Reading a nanobody interface through its replacements

The starting design is a nanobody modelled against a DUF5675 domain-containing protein from Sphingobacteriaceae, with its three binding loops, CDR1 to CDR3, facing a set of target strands and the target's C-terminal tail.

Target: MKKIRIIRITKGKNSTLSHLYFEQRFLSYLLEDRMSTKKEAGLTCIPDGNYELCLNTTAPMNVRYQQRFPTLHKGMLEVTGIPNFKGVFLHIGNNFKDTKGCPLTGHYWLKAGEDFQVCQSAFAYLQVYPILLSVLRKEGKCSLSVIDQTEGDMIWT

Starting nanobody: QVQLQESGGGLVQAGGSLRLSCAASGRTSSLVAIGWFRQAPGKEREFVAAVRWRVDKTYYADSVKGRFTISRDNAKNTVFLQMNSLKPEDTAVYYCAGLEIFLERVSAGDLSYWGKGTQVTVSS

Modelled complex:
């Protein structure tokens, strides 16, 4: 079983609402860009598949996060192994215009028109980051899977 | 570990409306869905409507489709049941209930948490 799972639950017109798990523990909601079979820079979320989470200490976003969280930040949480793309980070933001291809953490979600947004993104990030950082510092990298479950349903009687 | 509290019941004339609330507290992150069930005197508890806790999906019993709307306020962990075009047959104690395990088929016996219920009475 992959240790980190991003499970896509519901899609909007330009957005995807997902759940982030570490092993079997729900950590956070994620907001992603619209789904596509082909990754388009800044426009679509990453394809379903198996990837790895790693620390990135060199990307320019590190400067902004170090200034904002000087005692917490030890590197960006990067999803690696995406064919032909780099710079996909779990980070803070509330709506799909903020994603630019990256998953955004959220404590809860809202639906605005035909799209989703996440709320209290920084609060959620601060809950998630120490957990994943601890794993990455112990193991160097961590397996991550992205799974589409937007069609799961229930029958109530 | 999860507490559910209903409110909003009362007496209303046929054709009227009521809005029920279900406030969830405790370890609400464990919830998969919140459902409303109702029980009239001498009858078995029946499903009314449900909403998934973490996704934008809702479910309705056929008898209430088009008249009842279930919704939620995620910031306050509260679920609402808007009941319009009420009929005397809608008279019952309404319970909200919490589901902890994803199941493709759900019935009253699968719910782990139940509120105390709120009386809805629809007069003709």
């Amino acid at each position: 079983m992959k240790k980190i799972r991003i499970i896509r639950i519901t899609k909007g017109k330009n957005s995807t609402l997902s759940h982030l798990y570490f092993e079997q523990r729900f950590l956070s909601y994620l907001l992603e860009d619209r789904m596509s079979t082909k990754k388009e820079a800044g426009l679509t979320c990453i394809p379903d598949g198996n990837y790895e989470l790693c620390l990135n200490t060199t990307a320019p976003m590190n400067v902004r996060y170090q200034q904002r969280f000087p005692t917490l930040h030890k590197g960006m949480l990067e999803v690696t192994g995406i064919p032909n793309f780099k710079g996909v980070f779990l980070h803070i933001g509330n709506n799909f215009k903020d994603t630019k291809g990256c998953p955004l953490t959220g404590h809860y979600w809202l639906k605005a028109g035909e799209d989703f947004q996440v709320c209290q993104s920084a609060f959620a990030y601060l809950q998630v980051y120490p957990i994943l950082l601890s794993v990455l510092r112990k193991e160097g990298k961590c397996s991550l899977s992205v799974i589409d479950q937007t069609e799961g349903d229930m029958i109530w009687t | 570990q999860v507490q559910l509290q209903e409110s909003g019941g009362g007496l209303v004339q046929a054709g009227g409306s009521l809005r029920l609330s279900c406030a969830a507290s405790g370890r609400t992150s464990s919830l998969v869905a919140i459902g409303w069930f109702r029980q009239a005197p001498g009858k078995e508890r029946e499903f009314v409507a449900a909403v998934r806790w973490r996704v934008d999906k809702t479910y309705y019993a056929d008898s209430v489709k088009g008249r009842f709307t279930i919704s939620r306020d995620n910031a306050k962990n509260t679920v609402f049941l808007q009941m319009n075009s009420l009929k005397p047959e809608d008279t019952a104690v309404y319970y909200c209930a919490g589901l902890e395990i994803f199941l493709e088929r759900v019935s009253a016996g699968d719910l782990s948490y139940w509120g105390k219920g709120t009386q809805v009475t629809v007069s003709s």

Residues are numbered sequentially along each chain, without an antibody numbering scheme. The target's Trp156 nestles among the binder's Ala33, Phe37, Phe47, Ala50, Tyr59, Leu99, Val106 and Leu111. Binder Glu104 and Val106 pair their backbones with the tail, while CDR2 reaches toward the strands.

All structures and binding effects here, however believable, come from computation and not from measurement. Each step makes replacements in the binder and is compared with the parent sequence, the best design up to that point.

In CDR2, Arg54 lies against target His19, Phe26 and Tyr29, with backbone hydrogen bonds to His19 and Trp109. What does p.Arg54Tyr do?

Prediction: Computed binding holds about level, and the parent stays. The pose shifts, with Tyr54 meeting target Ile9, Thr10 and Trp109, and binder Ser29 reaching target Tyr29. The new contacts seem to offset the old.

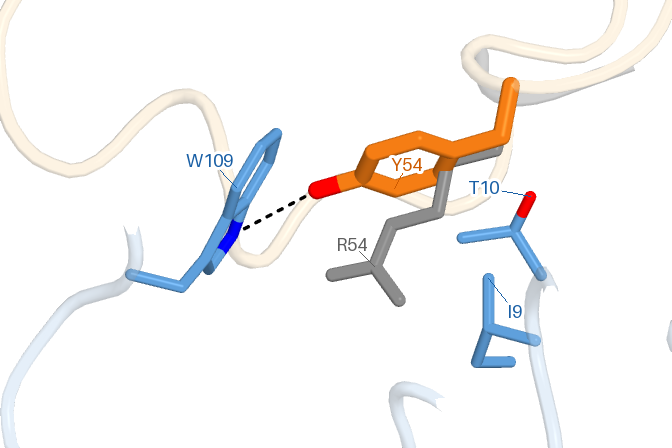
The p.Arg54Tyr replacement beside target Ile9, Thr10 and Trp109, with the old side chain gray, the new one orange and target residues blue. Throughout, dashed lines are the polar contacts of just the one model drawn; the text follows the consensus of the predictions, so the two can differ.

Nearby, Arg52 rests against target Met154. How does p.Arg52Tyr fare?

Prediction: Computed binding goes down, and no reliable placement emerges. A long, rigid aromatic side chain may fit poorly beside the tail.

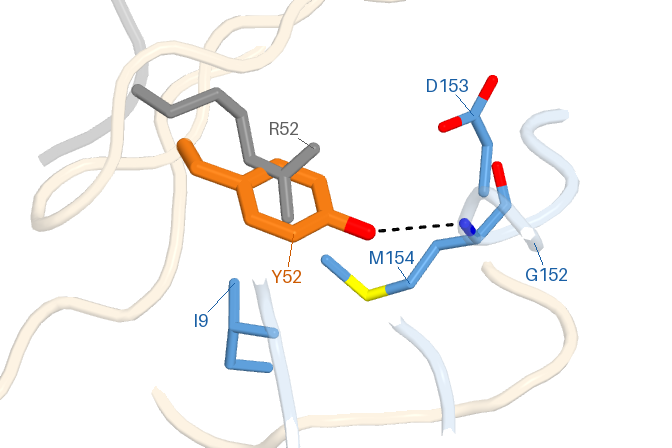
The p.Arg52Tyr replacement with target Ile9, Gly152, Asp153 and Met154.

What about p.Ser29Asp, p.Arg54Tyr, p.Tyr59Phe and p.Leu99Pro together? Ser29 in CDR1 has no lasting contact, and Arg54 sits as first described. Tyr59 hydrogen-bonds to target Asp153 and touches Met154, and both it and Leu99 in CDR3 touch Trp156.

Prediction: Computed binding goes up sharply, making this the parent sequence. In a shifted pose, Asp29 hydrogen-bonds to target Tyr29 and Trp109, while Tyr54 meets Thr10 and Trp109. Phe59 keeps its place along the tail, and Pro99 only grazes Trp156. Better anchoring of CDR1 may contribute, but no single replacement can take the credit, and Tyr54 alone was neutral.

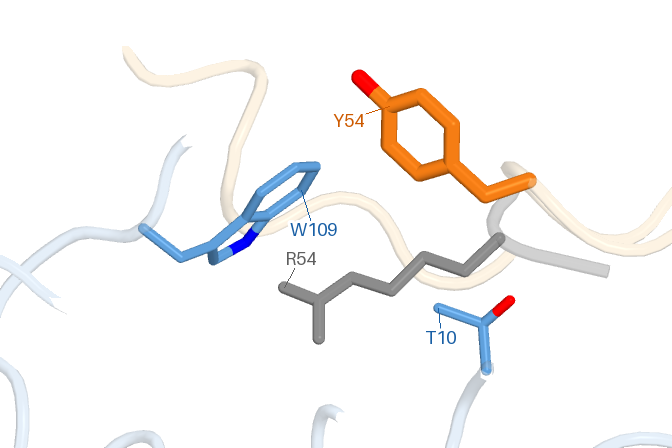
The p.Arg54Tyr replacement with target Thr10 and Trp109.

Tyr54 now leans on target Trp109. In CDR3, Phe102 sits among target Ile7, Ile9, Tyr21, Gln149 and Met154, Arg105 touches Ile155, and Ser107 brushes Thr157. What follows from p.Tyr54Ser, p.Phe102Leu, p.Arg105Leu and p.Ser107Asp?

Prediction: Computed binding goes down steeply, leaving the binder's position uncertain. Removing two aromatic rings from largely hydrophobic surroundings is a plausible cause, though the effects cannot be separated.

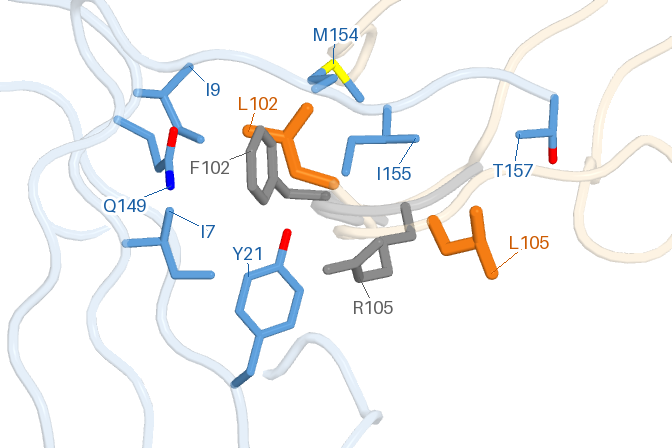
The p.Phe102Leu and p.Arg105Leu replacements with target Ile7, Ile9, Tyr21, Met154 and Ile155.

Consider p.Asp29Ser, p.Tyr54Arg, p.Lys57Thr and p.Phe102Tyr. Asp29, Tyr54 and Phe102 hold the contacts just described, and Lys57 in CDR2 forms a salt bridge with target Asp153. Which way does this go?

Prediction: Down by a wide margin, with no dependable model of the complex. The reversions may undo the earlier gain, threonine cannot form the salt bridge, and a hydroxyl may crowd position 102.

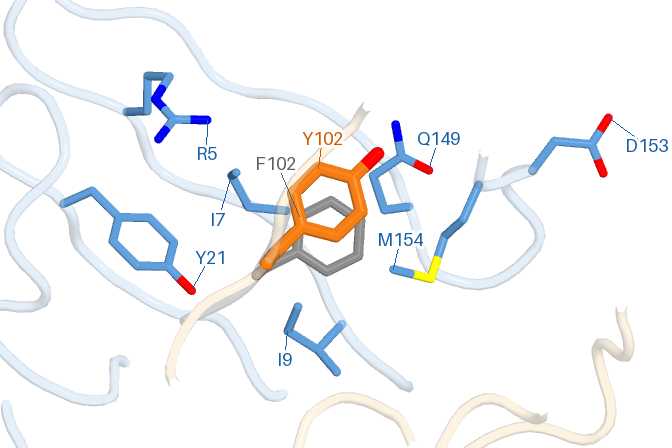
The p.Phe102Tyr replacement amid target Ile7, Ile9, Tyr21 and Gln149.

In CDR1, Arg27 hydrogen-bonds to the backbone of target His107, and Ser30 uses its own backbone to bond to target Tyr29. Tyr54 meets Thr10 and Trp109, while Ile101 in CDR3 touches Tyr21 and Gln24. What comes of p.Arg27Met, p.Ser30Tyr, p.Tyr54Phe and p.Ile101Tyr?

Prediction: Computed binding goes far down. Tyr30 reaches target Phe26, Phe54 adds Ile9, and Tyr101 bonds to Gln24. However, Met27 has no steady partner, Asp29 loses hydrogen bonds, and Phe102 leaves Ile9. The added bulk may disturb how the loops sit.

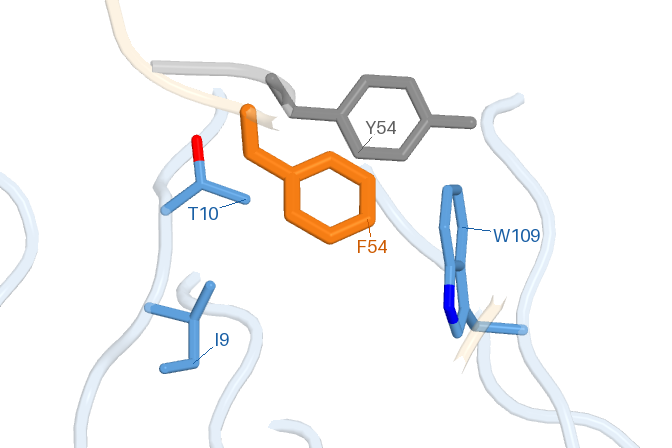
The p.Tyr54Phe replacement with target Ile9, Thr10 and Trp109.

Pro99 and Ser107 only skim target Trp156 and Thr157, respectively. What happens with p.Pro99Asp and p.Ser107Asp?

Prediction: Computed binding goes down. Asp99 finds no lasting partner and Asp107 remains peripheral. CDR3 gains backbone hydrogen bonds, but Phe102 again leaves target Ile9. Extra charge or the loss of proline's stiffness may unsettle the loop.

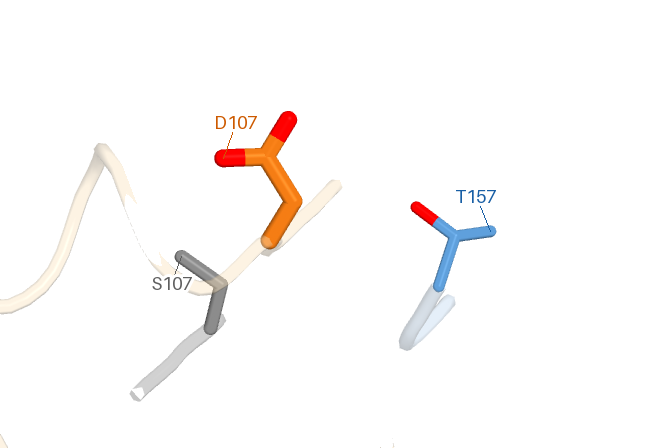
The p.Ser107Asp replacement beside target Thr157.

In this parent, Arg52 hydrogen-bonds to the backbone of target Ile9 and Gln149, and Phe59 lies along Asp153, Met154 and Trp156. How do p.Arg52Leu and p.Phe59Leu perform?

Prediction: There is a large drop in computed binding, and the binder cannot be placed with confidence. Leucine has no polar group for those backbone atoms and probably covers the tail less well than a ring.

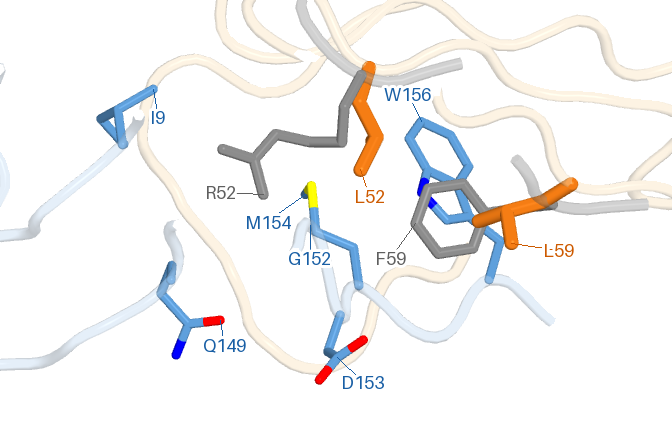
The p.Arg52Leu and p.Phe59Leu replacements with target Ile9, Gln149, Met154 and Trp156.

Suppose p.Phe59Leu, at that same tail contact, comes with p.Ser107Asn, at the fringe near target Thr157. What then?

Prediction: Computed binding goes down, though less than with the previous pair. Leu59 touches target Ile155 and Trp156 but gives up Asp153 and Met154, while Asn107 stays marginal. This suggests that the ring matters, and that Leu52 added to the earlier loss.

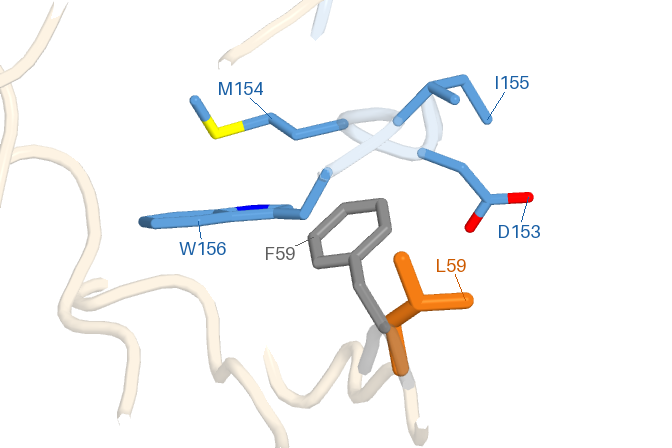
The p.Phe59Leu replacement with target Asp153 through Trp156.

Ser30 bonds through its backbone to target Tyr29, and Glu100 in CDR3 has no regular partner. Where do p.Ser30Gly and p.Glu100Asn lead?

Prediction: Computed binding goes up, and both replacements enter the parent sequence. Gly30 keeps the backbone bond, and Asn100 just reaches target Phe26. Binder Asp29 trades its bonds to target Tyr29 for contact with Phe26, and Val32 meets Met154. Glycine's flexibility or the removal of an unpaired charge could be responsible.

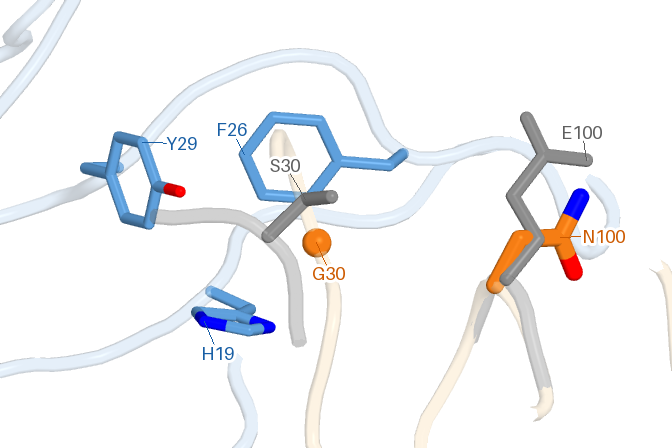
The p.Ser30Gly and p.Glu100Asn replacements with target His19, Phe26 and Tyr29.

Val106 touches target Met154 and Trp156 and pairs its backbone with Ile155 and Thr157. What is the effect of one more carbon, p.Val106Ile?

Prediction: Computed binding goes down sharply. Ile106 keeps all those contacts, and little changes elsewhere, so the contacts do not explain the loss. A tight fit beside the tail is one possibility.

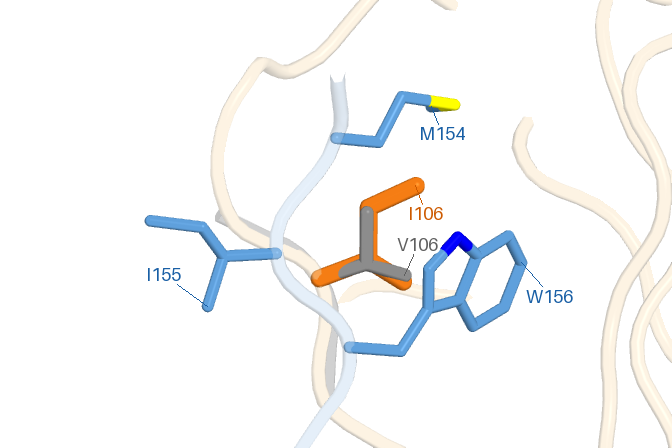
The p.Val106Ile replacement with target Met154, Ile155 and Trp156.

What if p.Val106Ile, at the same tail site, is joined by p.Gly30Asn, where glycine's backbone bonds to target Tyr29?

Prediction: Computed binding again goes down against the parent, but less severely. Asn30 adds a hydrogen bond to target Tyr29, and binder Arg27 and Asp29 regain earlier bonds. These may partly offset the cost of isoleucine.

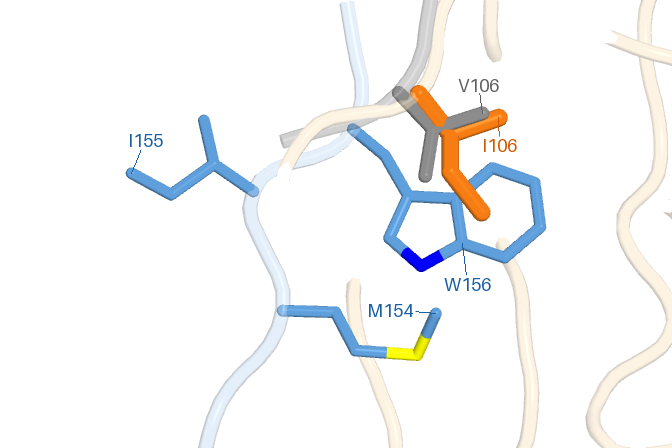
The p.Val106Ile replacement beside target Met154 through Trp156.

Asp29 touches target Phe26, Val32 touches Met154, Arg105 grazes Ile155, and Leu111 rests on Trp156. How does the design respond to p.Asp29Asn, p.Val32His, p.Arg105Met and p.Leu111Phe?

Prediction: Computed binding goes a long way down, with no trustworthy pose. Larger side chains at 32 and 111 might crowd the tail, but the cause is not isolated.

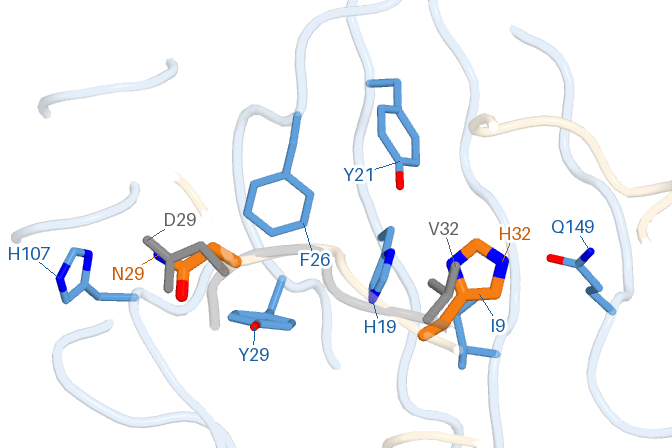
The p.Asp29Asn and p.Val32His replacements with target Ile9, His19, Tyr21, Phe26 and Tyr29.

Glu104 hydrogen-bonds to target Gln149 and pairs its backbone with Ile155. What does p.Glu104Tyr bring?

Prediction: Computed binding goes down. Tyr104 keeps the backbone pairing and spreads over target Asp153, Met154 and Ile155, but the Gln149 bond disappears. That polar link appears to be worth more than the added surface.

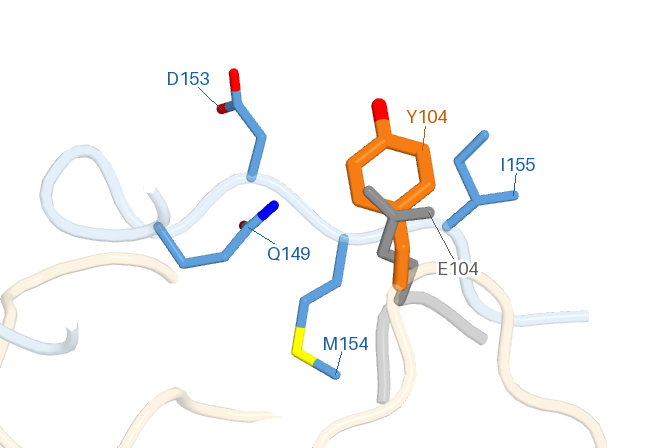
The p.Glu104Tyr replacement with target Gln149, Asp153, Met154 and Ile155.

Arg52 now bonds to the backbone of target Ile9, Gln149 and Gly152 and touches Met154. What should we expect of p.Arg52His?

Prediction: Computed binding goes up, and His52 is carried forward. It rests against target Gly152 without arginine's hydrogen bonds, so the contacts offer no clear explanation. A compact polar ring may suit this space better than long arginine, bulky tyrosine or nonpolar leucine.

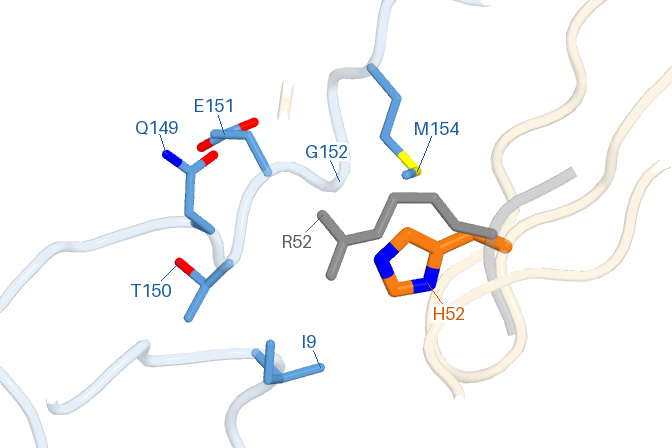
The p.Arg52His replacement with target Ile9, Gln149, Gly152 and Met154.

This is the best design overall, with a confidently modelled interface and computed binding far above the start. It carries p.Ser29Asp, p.Ser30Gly, p.Arg52His, p.Arg54Tyr, p.Tyr59Phe, p.Leu99Pro and p.Glu100Asn.

Final nanobody: QVQLQESGGGLVQAGGSLRLSCAASGRTDGLVAIGWFRQAPGKEREFVAAVHWYVDKTFYADSVKGRFTISRDNAKNTVFLQMNSLKPEDTAVYYCAGPNIFLERVSAGDLSYWGKGTQVTVSS

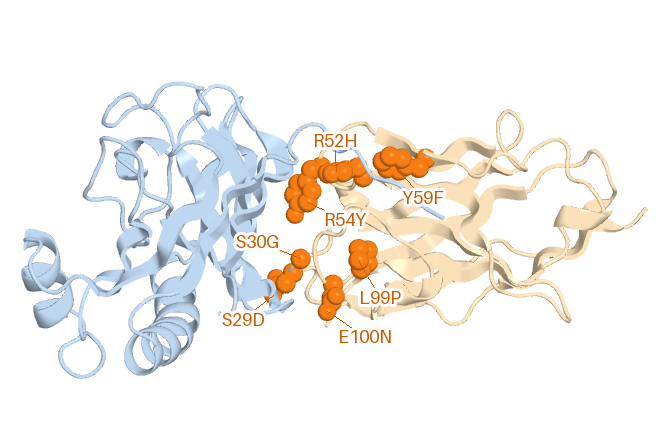
The whole final complex, with the target pale blue, the binder pale orange and side chains that differ from the start as orange spheres.

So what does this target want? The predictions favor a snug hydrophobic cradle for its Trp156, formed by binder Ala33, Phe37, Phe47, Ala50, Phe59, Val106 and Leu111, with CDR3 pairing along the tail's backbone. They favor valine at binder position 106, histidine at 52 and glutamate at 104, facing target Gln149.

With less certainty, since these residues were judged in groups, they favor a ring at 59, Phe102 against target Ile7, Ile9 and Tyr21, Tyr54 against Ile9 and Trp109, and Lys57 opposite Asp153. The same caution applies to Asp29, Gly30, Pro99 and Asn100.

The predictions argue against isoleucine at 106, tyrosine at 52 or 104 and, more tentatively, leucine at 52 or 59 and added acidic groups at 99 and 107. Here they reward fit more than bulk or extra contacts.